# How a nanobody sits on the UPF0250 protein ENJ21_03155

The starting design is a 124-residue nanobody that meets its target, the gammaproteobacterial UPF0250 protein ENJ21_03155, mainly through CDR2 and CDR3. All complexes here are computed models, so every binding outcome is a prediction rather than a measurement.

Target sequence: MRDDKTDNGAPEASDESLMKFPCEFSVKAMGKNEAGFDGLVVELMKAHCEIPEGAVKVRPSANDNYLSVTVTITAESKEQMDKIYQALSDHDKVIMAL

Starting nanobody: EVQLVESGGRLVRTGGSLRLSCAASGFTFDEYIMGWFRQAPGKEREVVAAIENIIYYTWHADFVKGRFTISRDNAKNTVYLQMNSLKPEDTAVYYCAALGDDGVIDPNSDDGYWGQGTQVTVSS

Predicted complex (target, then binder):
């Protein structure tokens, strides 16, 4: 479970961003190359956003030890994105989410 | 020509602080996810932190959580790693990398661009 007070896995956005919502955004999640990891990423994200058909791309690392799952969505707000990254970062099988 | 030039690595005492910088040139910096990686002698390279280029979300590895902070300054084409509460285990060559859109955030990936590294040594 995620550390709730000093957790540097929490999403952090710079004030230098002048991002306008809604916008198209690609979320990348990395984990060990295990069956079902791509499905897990999708399930975690579906709690917070729509995932269109064809939005998911999966790429193994060069030595096949890891999977990178890229999910392209329409991001509706910073609050929504914060919830998506929190859900991904809270799961112990997600090594990295950006 | 693409260049990523790390600087700021030096010898510091346990508990000390250090800020690494990585100056980028030869590519469109604000289109890339940037990362810091490290490699200790006899160990595999590992990811330390990353920062994406659109809304600037950051990720930090558990072994540096709460101690290291990645940031970027797109006006200066520079990414930083602020390193606090340093431990001898943090001794390594630190590498800056620019990761492509399709790239896997993987220390062994040949996608993207890599710097030459800067040595950080933390003494007892």
């Amino acid at each position: 479970m995620r550390d709730d007070k000093t957790d540097n896995g929490a999403p952090e956005a710079s004030d230098e961003s002048l991002m306008k919502f809604p916008c198209e955004f690609s979320v990348k999640a990395m984990g060990k190359n295990e069956a079902g990891f791509d499905g897990l990423v999708v399930e975690l994200m579906k709690a917070h956003c729509e995932i269109p058909e064809g939005a998911v791309k999966v790429r193994p690392s060069a030595n096949d030890n890891y999977l990178s799952v890229t999910v392209t969505i329409t991001a509706e707000s910073k609050e929504q994105m914060d919830k998506i990254y929190q859900a991904l970062s809270d799961h112990d099988k997600v090594i990295m989410a950006l | 020509e693409v260049q990523l030039v790390e600087s700021g690595g030096r010898l510091v005492r346990t508990g000390g602080s250090l800020r690494l910088s990585c100056a980028a040139s030869g590519f469109t910096f604000d289109e890339y996810i940037m990362g810091w990686f490290r490699q200790a002698p006899g160990k595999e390279r590992e990811v330390v932190a990353a920062i994406e280029n659109i809304i600037y979300y950051t990720w930090h590895a558990d072994f540096v959580k709460g101690r290291f902070t990645i940031s970027r300054d797109n006006a200066k084409n520079t990414v930083y790693l602020q390193m606090n509460s340093l431990k001898p285990e943090d001794t390594a060559v630190y590498y800056c990398a620019a990761l492509g859109d399709d790239g896997v955030i993987d220390p062994n990936s040949d996608d993207g661009y890599w710097g030459q590294g800067t040595q950080v040594t933390v003494s007892s």

Numbering runs sequentially along each chain, with no antibody scheme. In CDR2, E52, I54 and I55 gather around target F25, Y57 lies against a helix, and W59 covers target M96 and L98. CDR3 reaches across the strands bearing target K28, R59 and S68. Each mutant is built on the best design so far, called the parent.

## The CDR2 edge

Y56L replaces a tyrosine that rests on target S17. The predicted complex is about as tight as the parent's, so Y56 stays. Leucine finds no lasting partner, which suggests the S17 contact contributes little.

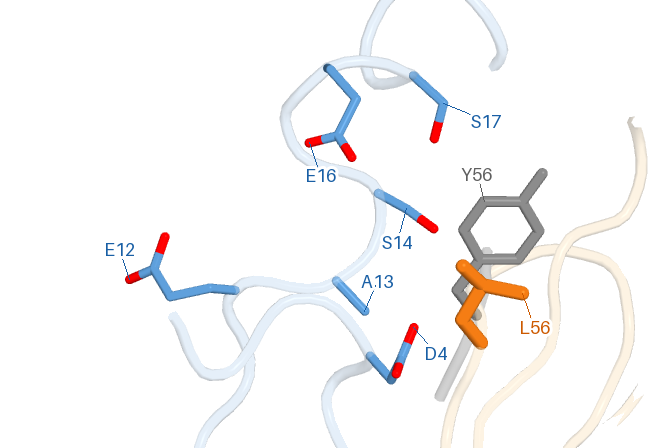
Y56L near target E16 and S17, with the old side chain gray, the new one orange and target residues blue. The close-ups each come from a single predicted structure, whose polar contacts are dashed; some don't hold up in repeat predictions, and the text doesn't count them.

Y56D puts an acid in place of the same ring on target S17. Interaction is predicted to be disfavoured. The aspartate sits close to target D15, and binder I54, Y57 and W59 each lose a contact. Since leucine is tolerated, charge repulsion is a likelier cause than loss of the ring.

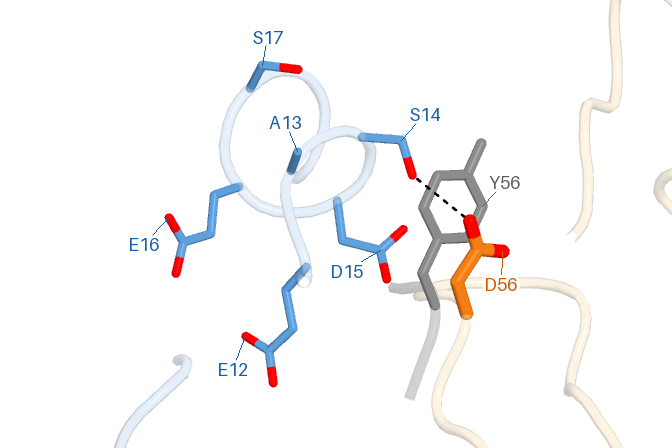
Y56D beside target D15, E16 and S17.

The next mutant combines Y56H, Y57F and G100I. Y56 touches target S17, G100 has no stable contact, and Y57 lies against target M81, D82 and Y85, hydrogen bonding to the side chain and backbone of D82. Modelled association seems to deteriorate. The binder shifts, F57 keeps only target Y85, and neither H56 nor I100 engages. The missing hydroxyl is a plausible cause, though the three substitutions cannot be separated.

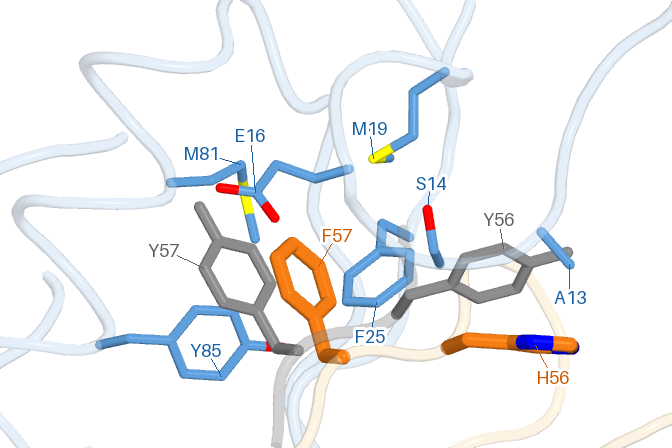
Y57F and Y56H with target M19, F25, M81 and Y85.

## CDR3 across the strands

I105V trims a side chain that leans on target M96. The computed complex is likely no different in strength, and the parent stands. Valine keeps that contact and adds target M30, so the smaller branched residue apparently fills this hydrophobic spot adequately.

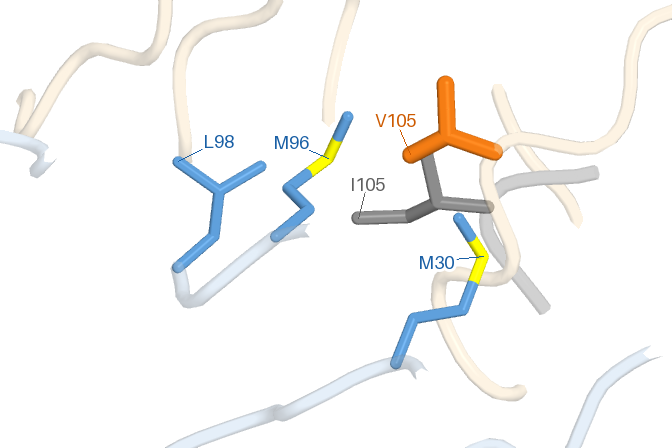
I105V among target M30, M96 and L98.

D101E lengthens an acid whose backbone hydrogen bonds to target K28. Interaction is expected to be essentially unaffected, so D101 remains. The binder moves and E101 only grazes K28; the contacts do not explain why losing the bond costs so little.

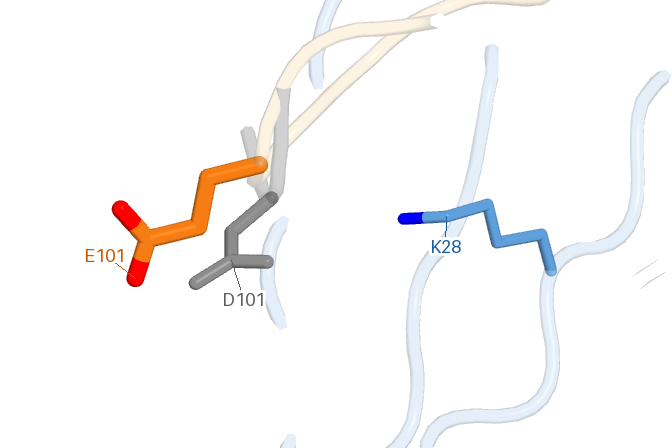
D101E next to target K28.

V104Q, I105S and N108Q alter residues that respectively touch target S68, touch target M96 and brush target A62 and N63. Predicted association weakens. No reliable placement emerges, so new contacts cannot be read, but making two hydrophobic residues polar may undermine the loop's packing.

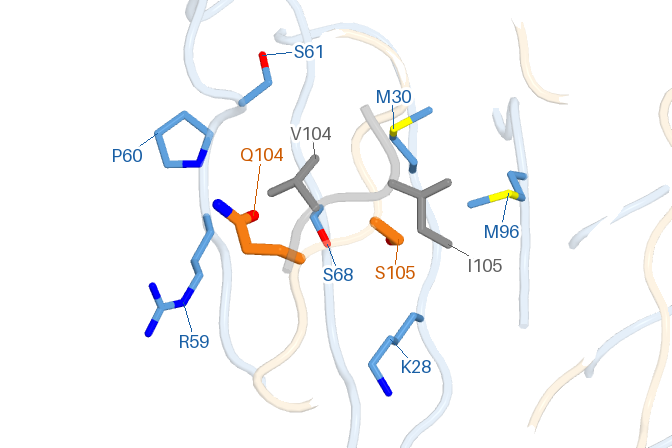
V104Q and I105S with target M30, S61, S68 and M96.

L99I, at a position with no regular target contact, now joins D101E at target K28 and I105V at target M96. The complex is predicted to be far tighter, and this mutant becomes the parent. In a shifted pose, E101 keeps the backbone bond to target K28 and hydrogen bonds to target S26. Binder D102 gains a salt bridge to target K57, the G103 backbone bonds to target K28, and I55 reaches target K78.

I99 still has no steady partner, so it may act through loop shape. Neither of the other substitutions helps alone and L99I is untested alone, so the credit belongs to the combination.

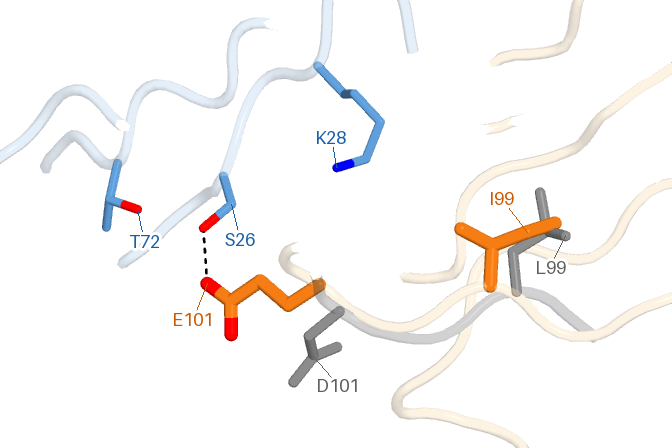
D101E and L99I with target S26, K28 and T72.

## The helix and sheet contacts

I55Y, W59H and V104Y span both loops. I55 touches target M19, F25, K78 and M81; W59 meets target I95 and M96; V104 rests on target R59, S61 and S68. Interaction is predicted to be strongly disfavoured. H59 preserves the tryptophan's contacts, but Y55 loses target K78 and M81, and Y104 loses target R59. The bulky tyrosines may be what displaces the binder, although none of the changes is isolated.

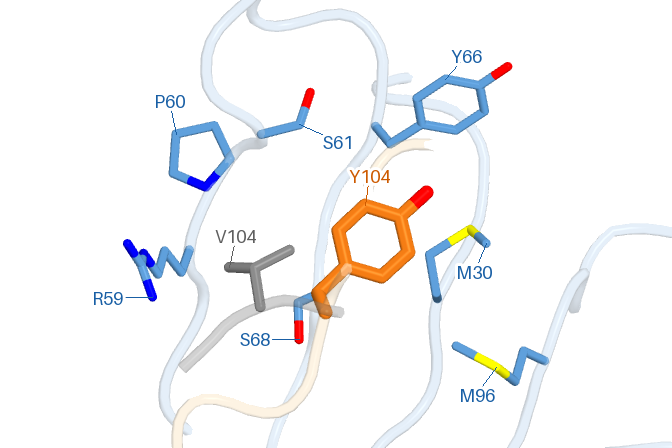
V104Y against target R59, S61 and S68.

T58S, E101L and G103E come next. T58 hydrogen bonds to target D3, E101 to target S26, and the backbones of E101 and G103 to target K28. Modelled association seems to hold, and the parent is kept. The pose shifts and the D3 and S26 bonds disappear, yet both K28 bonds survive, suggesting that the backbone matters most at binder positions 101 and 103.

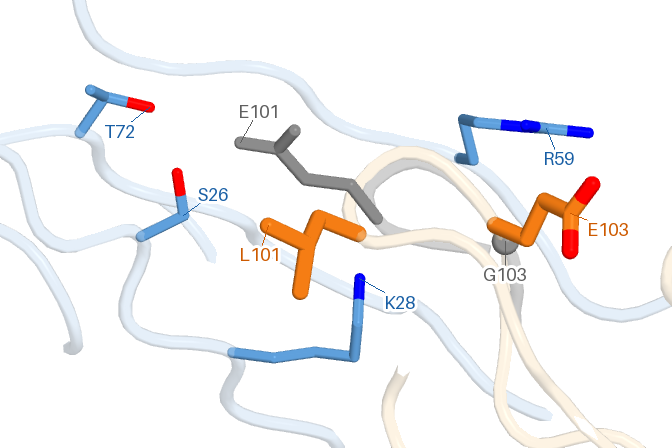
E101L and G103E near target S26, K28 and R59.

Y57F alone removes the hydroxyl from a tyrosine that hydrogen bonds to target D82 and touches target R2, M81 and Y85. The predicted complex is much looser, with no dependable pose. Because the ring is retained, hydrogen bonding by the hydroxyl probably anchors CDR2 to the helix.

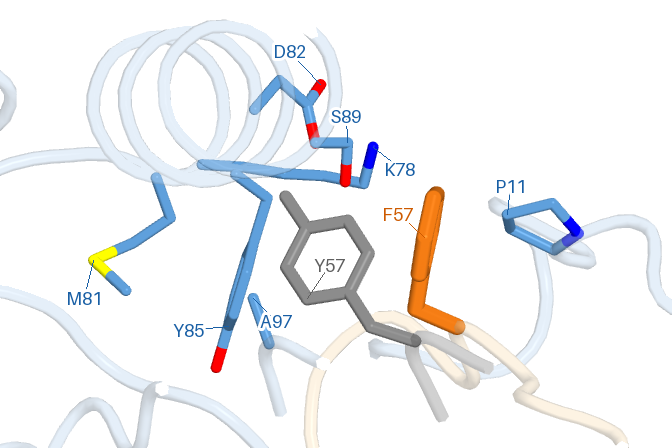
Y57F with target M81, D82 and Y85.

V105F enlarges the residue lying on target M96. Interaction is expected to be heavily disfavoured. Phenylalanine still touches M96, but the binder moves, breaking the bonds from W59 to target I95 and from E101 to target S26. A site that accepts valine or isoleucine seems too cramped for a ring.

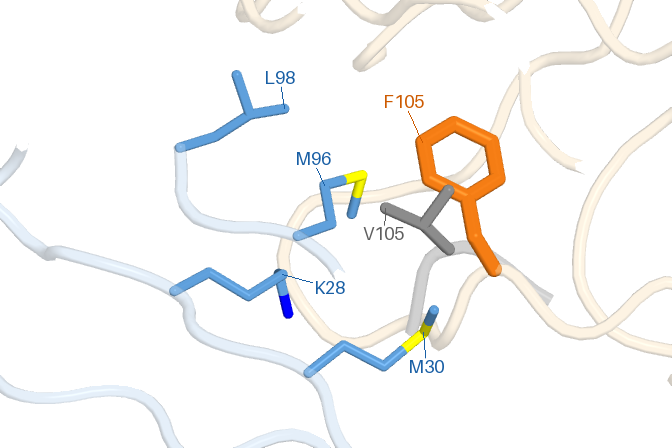
V105F among target K28, M30, M96 and L98.

W59M, E101N and D102Y change the tryptophan on target I95 and M96, the glutamate on target S26 and K28, and the aspartate on target K57 and R59. Computed association deteriorates sharply, and the binder cannot be placed with confidence. Losing both an indole hydrogen bond donor and a salt bridge could explain this, though their shares are unknown.

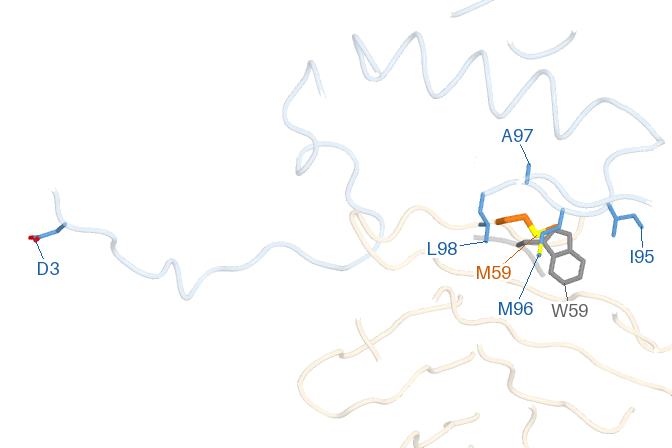
W59M beside target I95, M96 and L98.

## The S68 and F25 patches of the target

V104P puts proline where valine touches target R59, S61 and S68. The modelled complex is likely tighter, and this mutant becomes the parent. Proline trades target R59 for M30, and the G103 backbone gains a bond to target S68, although E101 lets go of target S26. The compact, rigid ring may hold the loop in a shape that suits the sheet.

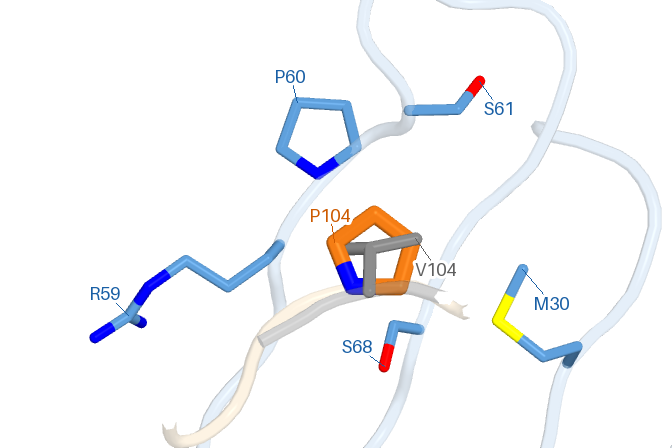
V104P with target M30, R59, S61 and S68.

E52I, D102P and V105I replace residues that respectively touch target F25 and L98, form salt bridges with target K57 and R59, and rest on target M96. Interaction is predicted to be strongly disfavoured. P102 merely brushes target K28 and R59, I52 trades target F25 for Y85, and I105 adds target L98. The lost salt bridges are a likely factor, but the change at position 52 may matter too.

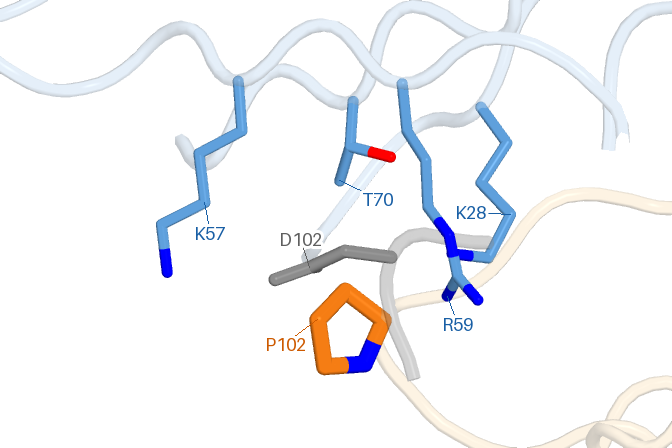
D102P near target K28, K57 and R59.

E52L changes only the glutamate on target F25 and L98. Modelled association seems to deteriorate greatly. Leucine keeps both contacts, but the pose shifts and I55 comes off target F25 and M81. Glutamate may help position CDR2, though the contacts do not show how. Hydrophobic neighbours evidently do not guarantee that a hydrophobic replacement will suit.

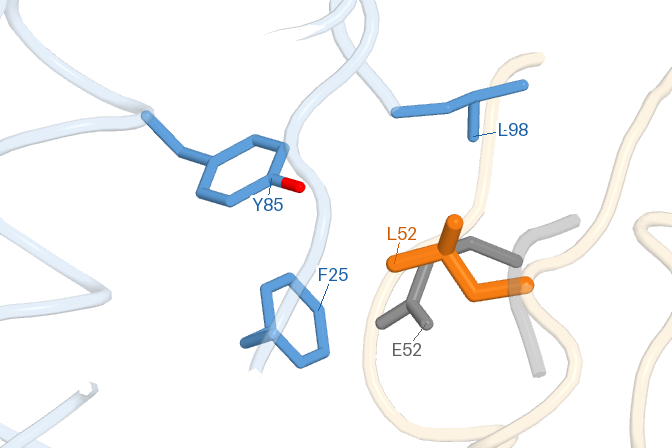
E52L with target F25, Y85 and L98.

I55G removes the side chain touching target M19, F25, K78 and M81. The predicted complex is about as tight as before, and the parent stays. Glycine makes no lasting contact, while binder Y56 picks up target K78 and may partly compensate. I55 thus looks dispensable here, which cautions against blaming earlier losses on its contacts alone.

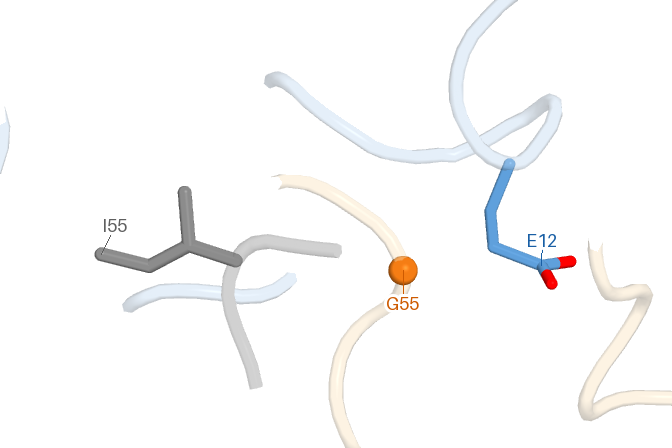
I55G near target E12, with the old binder laid onto the new pose.

P104H replaces the proline against target M30, S61 and S68. Interaction is expected to be strongly disfavoured. Histidine touches target R59 and S68, the binder moves, and D102 loses its salt bridge to target K57. Added bulk and lost rigidity probably both disturb the loop.

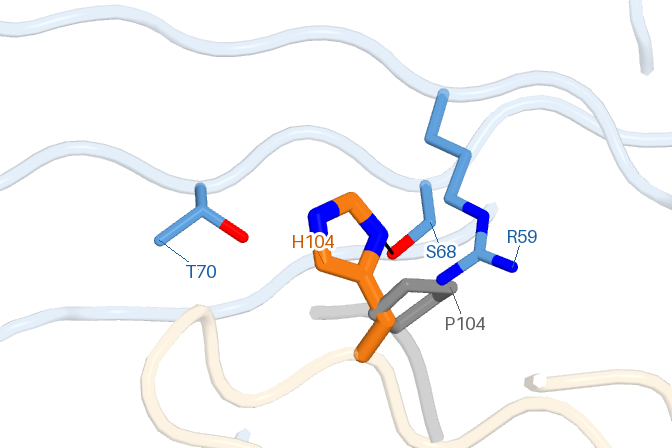
P104H near target R59, S68 and T70, with the old binder laid onto the new pose.

## The whole interface

The best design carries L99I, D101E, V104P and I105V. Its interface is confidently modelled, and it is predicted to bind far better than the starting nanobody.

Final sequence: EVQLVESGGRLVRTGGSLRLSCAASGFTFDEYIMGWFRQAPGKEREVVAAIENIIYYTWHADFVKGRFTISRDNAKNTVYLQMNSLKPEDTAVYYCAAIGEDGPVDPNSDDGYWGQGTQVTVSS

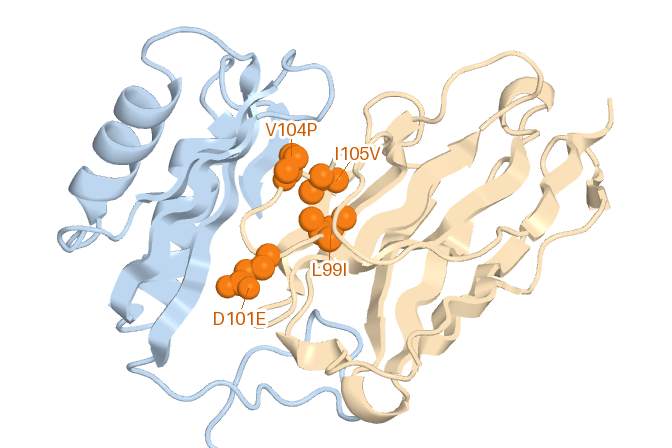
The final complex, with the target pale blue, the binder pale orange and side chains that differ from the start as orange spheres.

In CDR2, the predictions favour tyrosine at 57, hydrogen bonded to target D82, and glutamate at 52 beside target F25. W59 bonds to the backbone of target I95 and looks worth keeping, though it is never changed alone. Positions 55 and 56 are more forgiving, apart from an acid at 56 near target D15.

In CDR3, they favour a backbone that can hydrogen bond to target K28 and S68, proline at 104, and a small branched hydrophobic residue at 105 on target M96. An acid at 102 facing target K57 and R59 also appears useful, and I99, E101 and V105 are supported as a set. Avoid aromatic rings at 104 or 105, making both of those positions polar, leucine at 52, and removing the hydroxyl at 57.